# Substitutions in a minibinder against Shinella gp41

The surface this binder covers on the Mu-like prophage FluMu protein gp41 from Shinella is mostly helical. It has a nonpolar patch of methionine, leucine, valine and phenylalanine side chains, bordered by asparagines and charged residues. The 92-residue minibinder lies across it with helices 1 and 3.

Target sequence: MTVTYTLRTPVEHAGTTYQELTFREATTGDMIVADKFDGPNGKLIATFAAMSDVPLPAFKKVSMRDFNKIVLAVADLMGEDEAADGAA

Starting binder: SNDGLTPVQKFLAKPMAQTQATMLDIFIARVAKLYEELGLDKKKLDEYIKKRERYKSIIKNEPEKITPGLVKRVTRFLNVLFDAIEELEALQ

The predicted pose of the binder on its target:
Amino acid sequence: MTVTYTLRTPVEHAGTTYQELTFREATTGDMIVADKFDGPNGKLIATFAAMSDVPLPAFKKVSMRDFNKIVLAVADLMGEDEAADGAA
Amino acid sequence: SNDGLTPVQKFLAKPMAQTQATMLDIFIARVAKLYEELGLDKKKLDEYIKKRERYKSIIKNEPEKITPGLVKRVTRFLNVLFDAIEELEALQ
Repeated sequence: MTVTYTLRTPVEHAGTTYQELTFREATTGDMIVADKFDGPNGKLIATFAAMSDVPLPAFKKVSMRDFNKIVLAVADLMGEDEAADGAA
Repeated sequence: SNDGLTPVQKFLAKPMAQTQATMLDIFIARVAKLYEELGLDKKKLDEYIKKRERYKSIIKNEPEKITPGLVKRVTRFLNVLFDAIEELEALQ
């Protein structure tokens, strides 16, 4: 399961331009790496960078507007508040 | 009876909501400044402030209610604030 988001403001890093980002589901390995960062922002940015295979320095340049949209996109990958599949 | 939430999903929702609480403060402060500069009636701004206070209270005081659904609702409100900022800046 993946979600793709196109940055309103593309970012450049080390000669590469990042505009269309594809986020896979986070893994327990991503949790271990993110847990090494202090504060919620560091943990999220590290996790999002891993999920999209974007270098962390590049991901730090993402605008706040794009970051907010990415938060929404990742929330969709997190699944639901549950209850969606009640009857089986 | 919670087969829909993984440890990873629970791990991410809280830091996401905590980050959004900071964003709410930043965006509301910008809206308030624009309202002051434009001399606008503050009724709508007061509604935004009340909504921010409600979300921040949940995030700070009731962390068990932090779910992907809460994150989605706060994100939608942040987009409302961002759109308001763009509209107000165009009036300057």

All structures and binding changes here are computed, with none measured in the lab. Each candidate is made from the best design so far, called the parent, and compared with it.

## M23E

In the modelled complex, M23E binds less favorably than the parent. Met23, on binder helix 1, rests against the target's Met64, Phe67 and Asn68, whereas glutamate reaches only Met64. The binder's Met16 also loses target Ala75, and its Thr19 loses target Leu44. A carboxylate is probably costly to strip of water beside these largely nonpolar neighbours, so Met23 stays.

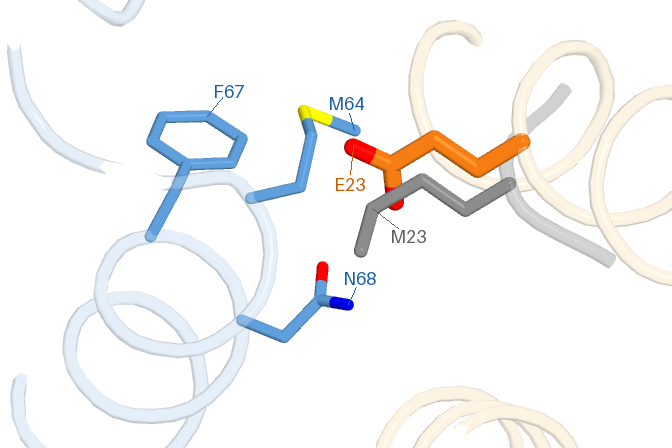
M23E beside target Met64, Phe67 and Asn68, with the old side chain gray, the new one orange and target residues blue. Throughout, dashed lines are the polar contacts of just the one model drawn; the text goes by what most predictions agree on, which may be fewer bonds.

## T75F

The binder with T75F is predicted to underperform the parent by a wide margin. Thr75, on binder helix 3, sits against target Asn68 and Leu72. With phenylalanine there, the binder cannot be placed reliably, so there are no new contacts to interpret. The ring may simply be too large for the gap between the helices.

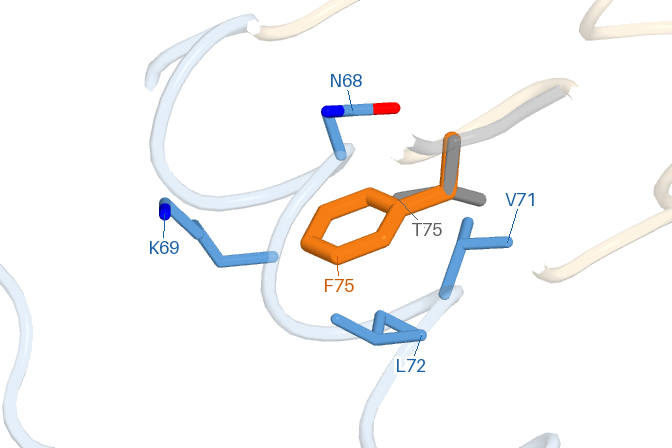
T75F laid onto the parent's pose, with target Asn68, Lys69, Val71 and Leu72.

## K72E

Following K72E, predicted binding is reduced. Lys72 on binder helix 3 lies along target Leu72 and Ala75 and forms a salt bridge with Asp76. Glutamate gives up those contacts and brings a negative charge close to target Asp76 and Glu80, so repulsion likely replaces attraction. The binder's Pro68 and Val8 also lose target Met78 and Thr28, respectively.

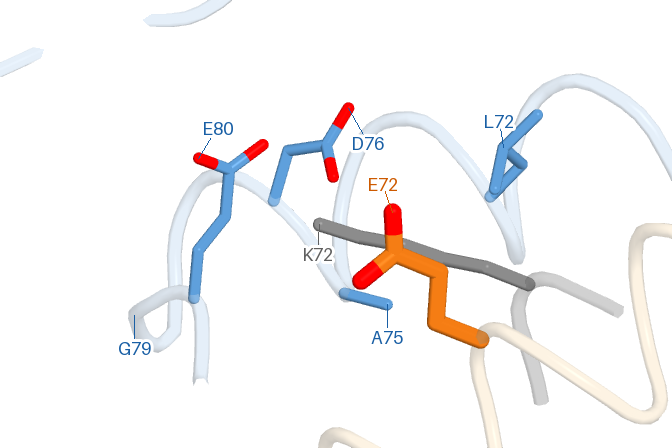
K72E with target Leu72, Ala75, Asp76 and Glu80.

## V8H

With V8H present, the binder's hold is expected to stay about the same. Val8 on binder helix 1 touches target Ala26, Thr27, Thr28 and Met31, while histidine keeps only Met31. The other contacts apparently matter little, or histidine makes up for them in some unseen way. With no gain, Val8 stays.

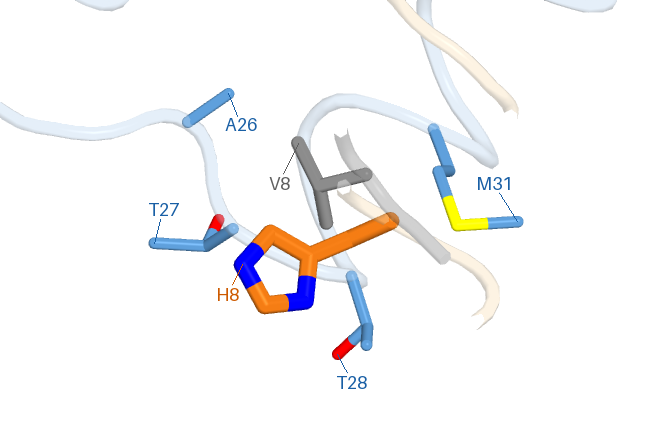
V8H with target Ala26, Thr27, Thr28 and Met31.

## T75S

T75S is predicted to leave the binder better able to bind the target. Serine keeps the contact with target Leu72, and a backbone hydrogen bond to Asn68 replaces threonine's packing there. Target Ala75 now meets the binder's Val71 instead of its Met16. Removing a methyl group plausibly lets helix 3 settle more comfortably, which fits the trouble with phenylalanine. This candidate becomes the parent.

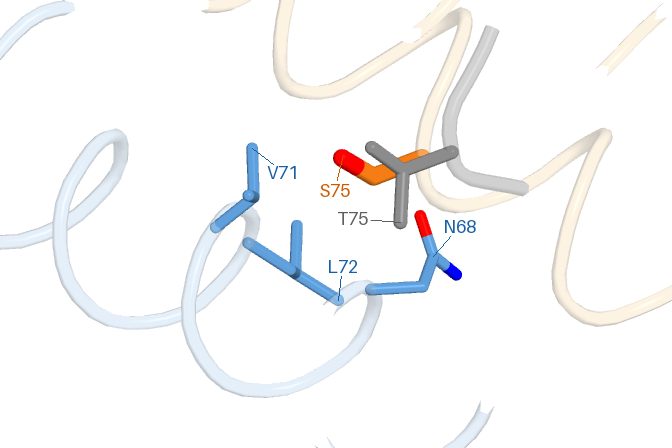
T75S with target Asn68, Val71 and Leu72.

## Q9L/V71F

The Q9L/V71F candidate seems, as modelled, to bind less strongly than the parent. On binder helix 1, Leu9 still touches target Met78 but cannot make glutamine's hydrogen bond to its backbone. On helix 3, Phe71 only grazes target Ala75, where valine sits snugly. Contacts from binder Val8 to target Thr28 and Met31, and from binder Met16 to target Phe48, also disappear. Either substitution could be responsible, and neither is kept.

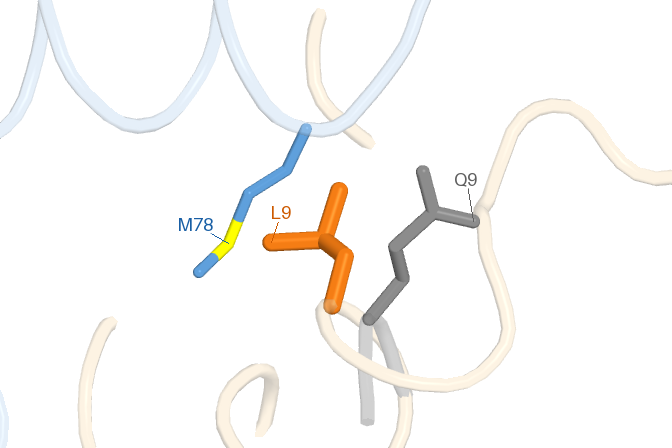
Q9L with target Met78.

## S1R/K72R

In the computed complex, S1R/K72R binds less favorably than the parent. The binder's N-terminal Ser1 only brushes target Glu80, and Arg1 finds no lasting partner. Binder Arg72 keeps target Leu72 and the Asp76 salt bridge and adds a bridge to Glu82, but loses Ala75. Elsewhere, binder Met16 regains target Ala75 while binder Phe82 loses target Asn68. An extra salt bridge evidently does not guarantee a gain, though the cost cannot be assigned to either substitution.

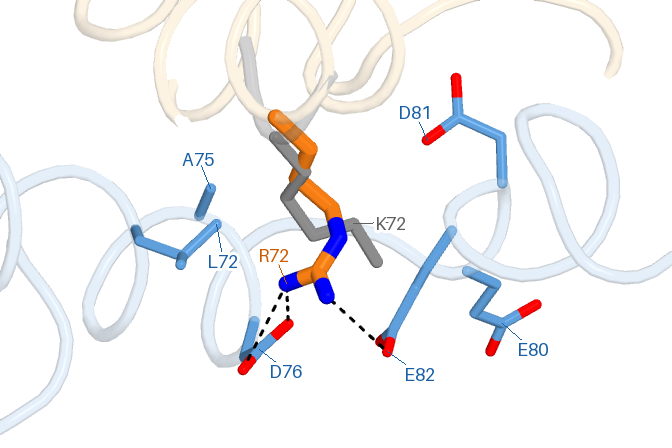
K72R with target Leu72, Ala75, Asp76 and Glu82.

## M16Q/E86R

The binder with M16Q/E86R is predicted to fall far short of the parent. Met16 on binder helix 1 nestles among target Leu44, Phe48, Val71, Val74 and Met78, and Glu86 on helix 3 pairs with target Arg8 and Arg65. The candidate has no dependable bound arrangement. A polar amide in a greasy pocket and a positive charge facing arginines are both plausible causes, and this pair cannot separate them.

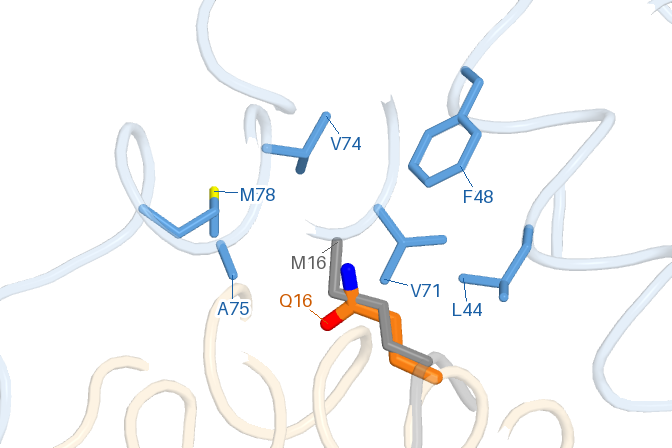
M16Q with target Leu44, Phe48, Val71, Val74, Ala75 and Met78.

## F11H

Following F11H, computed binding is reduced. Phe11 on binder helix 1 covers target Met31 and Ala34, but histidine reaches only Met31. The binder's Val8, Leu12 and Phe82 each lose some packing too, although its Met16 picks up target Ala75. A smaller, more polar ring probably covers this nonpolar spot less well.

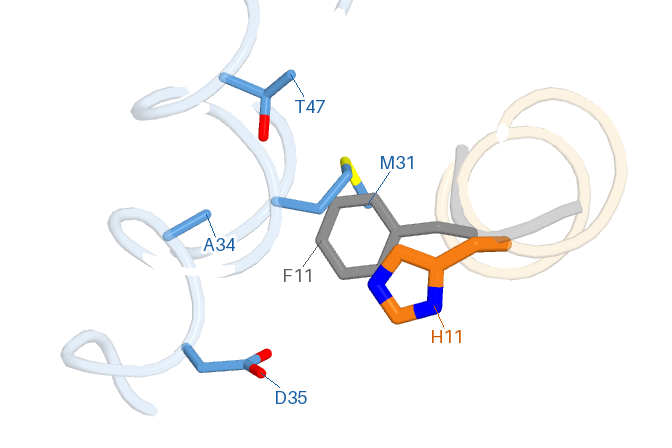
F11H with target Met31, Ala34, Asp35 and Thr47.

## S75V

With S75V in place, the binder's hold is expected to loosen greatly. Valine retains the backbone hydrogen bond to target Asn68 and the contact with Leu72, and adds packing against target Asn68 and Val71. However, the binder's own Val71 comes away from target Ala75. Added bulk may prop the helices apart. Since valine is about the size of threonine, losing the hydroxyl may matter as well. Ser75 stays.

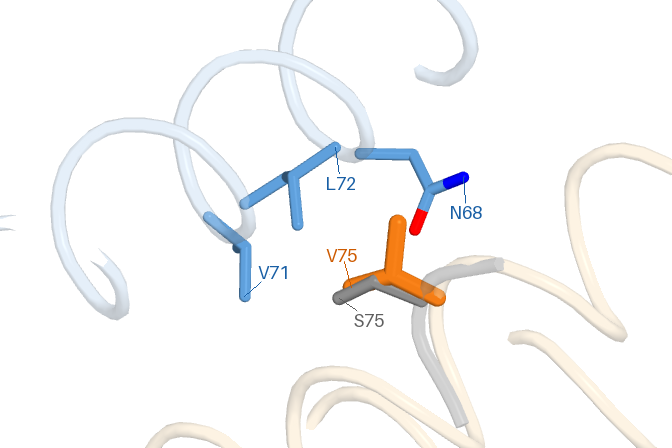
S75V with target Asn68, Val71 and Leu72.

## Q20M

Q20M is predicted to leave the binder less able to bind. Gln20 on binder helix 1 makes only glancing contact with target Asn68 and Val71, whereas methionine settles against Val71. That looks like a gain, so the contacts do not explain the result. Gln20 is retained.

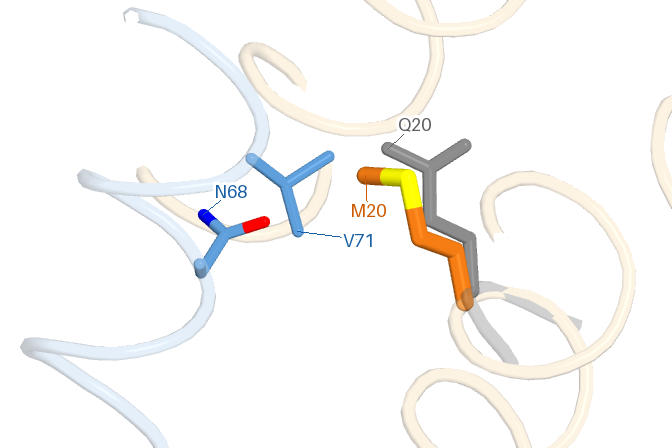
Q20M with target Asn68 and Val71.

## F11W

The F11W candidate appears in the prediction to bind more strongly than the parent. Tryptophan keeps target Met31 and Ala34 and extends to Thr47. The binder's Met16 also gains target Ala75, and its Pro68 gains target Glu80. Taken with histidine and phenylalanine, this suggests that the site rewards a broad, mostly nonpolar ring. F11W joins T75S in the parent.

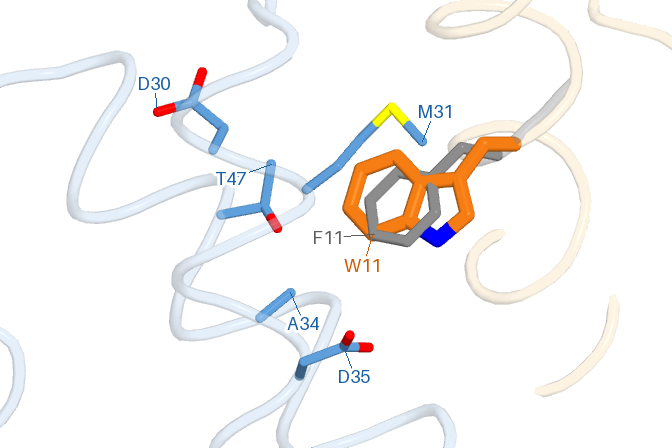
F11W with target Met31, Ala34 and Thr47 and their neighbours.

## R73K/N79H

In the modelled complex, R73K/N79H binds less favorably than the parent. Both positions are on binder helix 3. Lys73 trades arginine's packing against target Ala84 and Asp85 for a salt bridge to Asp85. His79 preserves the hydrogen bond to target Asn68 and also presses against Asn68, Lys69 and Leu72. Binder Leu12 gains target Met51, while binder Pro68 loses target Glu80. These changes point to no clear cause, and the pair is dropped.

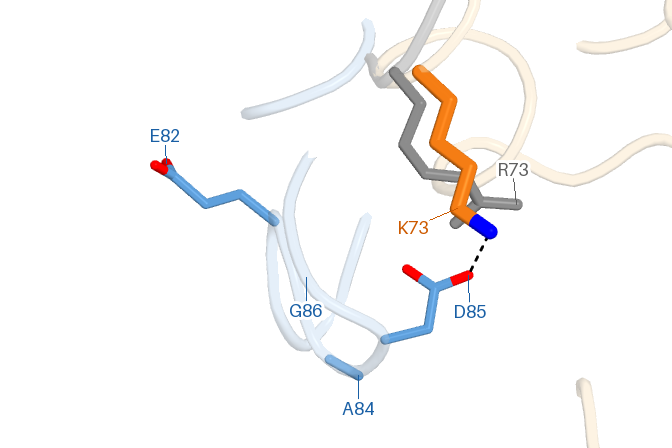
R73K with target Glu82, Ala84, Asp85 and Gly86.

## G69A

The binder with G69A is predicted to roughly match the parent. Gly69 on binder helix 3 skims target Glu80, Asp81 and Glu82, and alanine has no persistent contact. The binder's Pro68, Lys72 and Phe82 lose target Glu80, Glu82 and Met64, respectively, apparently at little cost. The parent keeps glycine.

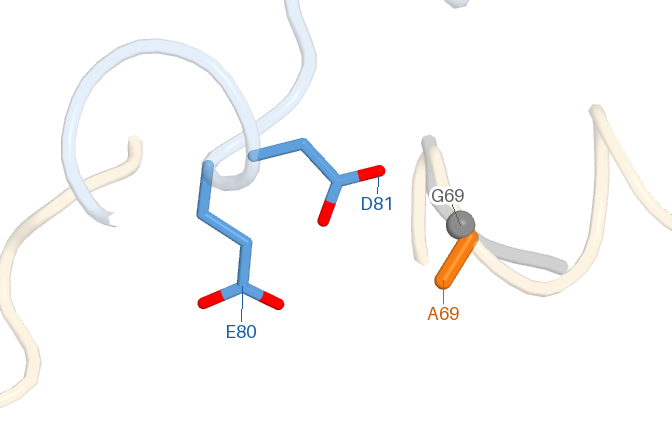
G69A with target Glu80 and Asp81.

## M16Q

Following M16Q alone, predicted binding is sharply reduced. Glutamine still touches target Leu44 and Val71 but loses Phe48, Val74, Ala75 and Met78. It is close to methionine in length, so polarity is the likely problem: these side chains offer an amide no hydrogen-bond partners. M16Q could therefore account for the earlier M16Q/E86R result, leaving the effect of E86R unknown.

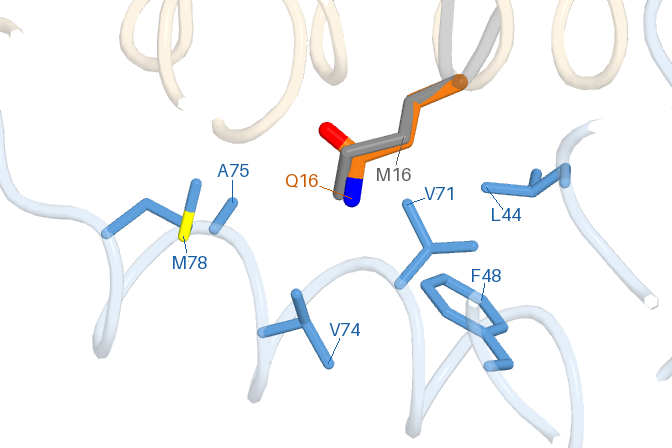
M16Q among target Leu44, Phe48, Val71, Val74, Ala75 and Met78.

## N79Y

With N79Y present, the binder's hold is expected to loosen. Binder Asn79 hydrogen-bonds to target Asn68, whereas tyrosine leans on Lys69 instead, and binder Phe82 loses target Met64. The missing bond may contribute. Size may too, since the earlier histidine candidate keeps the bond and still falls behind, albeit alongside R73K.

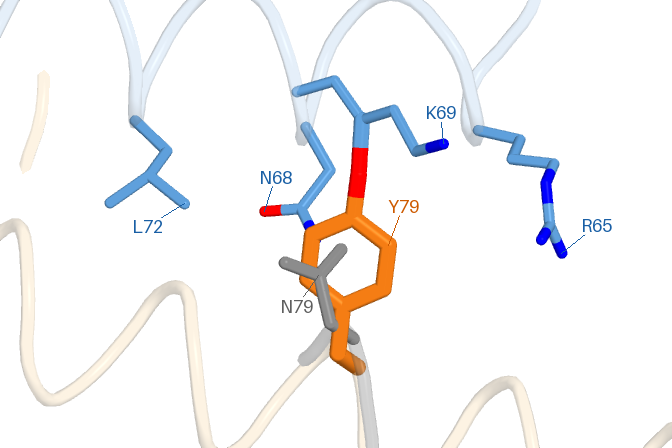
N79Y with target Arg65, Asn68, Lys69 and Leu72.

## D83E

D83E is predicted to leave the binder about as able to bind as before. Asp83 on binder helix 3 forms a salt bridge with target Arg65, which the longer glutamate does not maintain. The binder's Lys72 and Arg76 also lose target Glu82, and its Pro68 loses target Glu80. Water competes well for exposed charges, which may be why these losses cost so little. Asp83 stays.

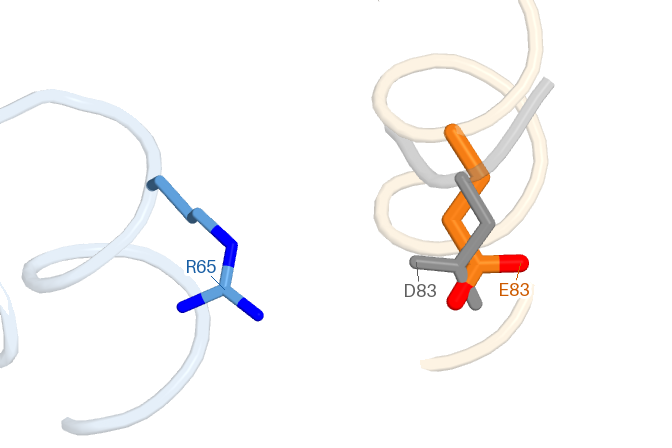
D83E with target Arg65.

## P15L/N79S

The P15L/N79S candidate seems, as computed, to bind more strongly than the parent. Pro15 on binder helix 1 touches only target Pro40, while leucine also reaches Lys43 and Leu44. Binder Ser79 keeps the hydrogen bond to target Asn68 with a smaller side chain. Binder Leu12 shifts from target Thr47 to Met51, binder Pro68 swaps target Glu80 for Ala75, and binder Lys72 loses target Glu82.

Leucine adds nonpolar surface and restores the backbone NH that proline lacks, which may steady the helix. Serine may ease the fit against Asn68. Neither is tested alone, so the credit belongs to the pair, and both are carried forward.

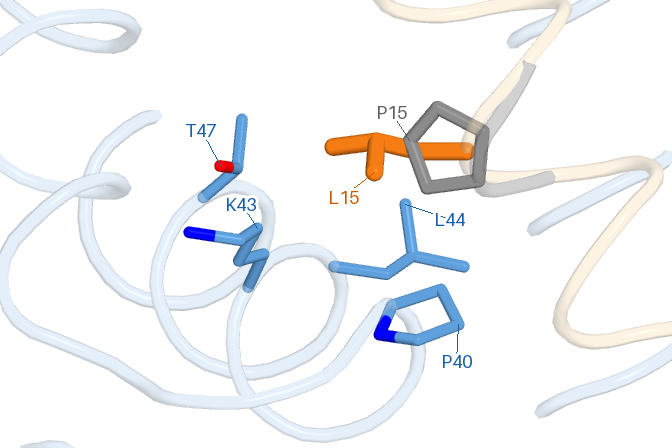
P15L with target Pro40, Lys43, Leu44 and Thr47.

## D3E

In the modelled complex, D3E binds about as favorably as the parent. Asp3, in the binder's N-terminal loop, scarcely reaches target Ala88, and glutamate makes no consistent contact. The position seems too peripheral for this conservative substitution to matter, and Asp3 remains.

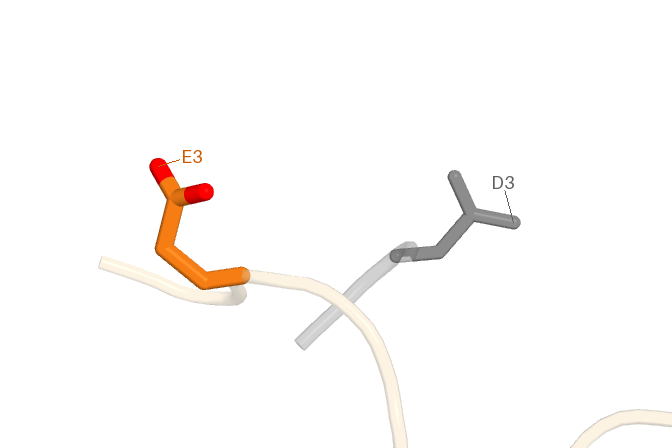
D3E with the parent laid onto the new pose and no target residue near enough to draw.

## The final design

The best design carries F11W/P15L/T75S/N79S. It is predicted to bind far better than the starting binder, and its interface is modelled with confidence.

Final binder: SNDGLTPVQKWLAKLMAQTQATMLDIFIARVAKLYEELGLDKKKLDEYIKKRERYKSIIKNEPEKITPGLVKRVSRFLSVLFDAIEELEALQ

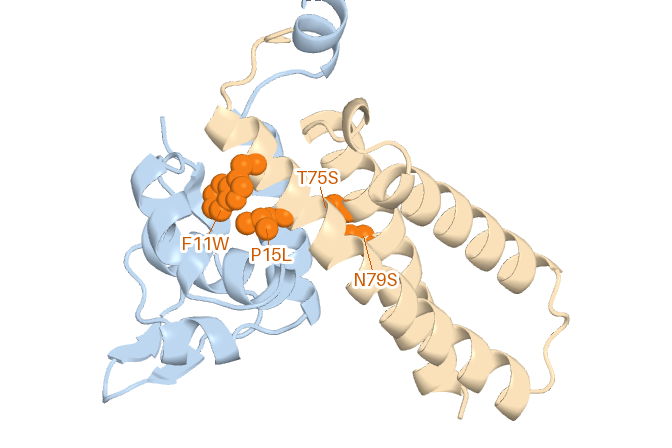
The final complex, with the target pale blue, the binder pale orange and side chains that differ from the start as orange spheres.

## What this target wants from a binder

On binder helix 1, the predictions favor nonpolar coverage. Met16 fills the pocket around target Leu44, Phe48 and Met78, and Met23 covers target Met64 and Phe67. Position 11 does best with a large aromatic ring over target Met31, Ala34 and Thr47. More polar replacements fare worse at all three positions. Leucine at 15 is favored, at least together with Ser79.

On binder helix 3, they favor small polar residues facing target Asn68: serine at 75, and serine or asparagine at 79. Lysine at 72 suits the acidic area around target Asp76.

The predictions argue against bulky or purely nonpolar side chains at binder position 75, a large ring at 79, and negative charge at 23 or 72. Added hydrophobicity does not help everywhere, as Q20M shows, and the substitutions tried at binder positions 3, 8, 69 and 83 leave predicted binding about where it is.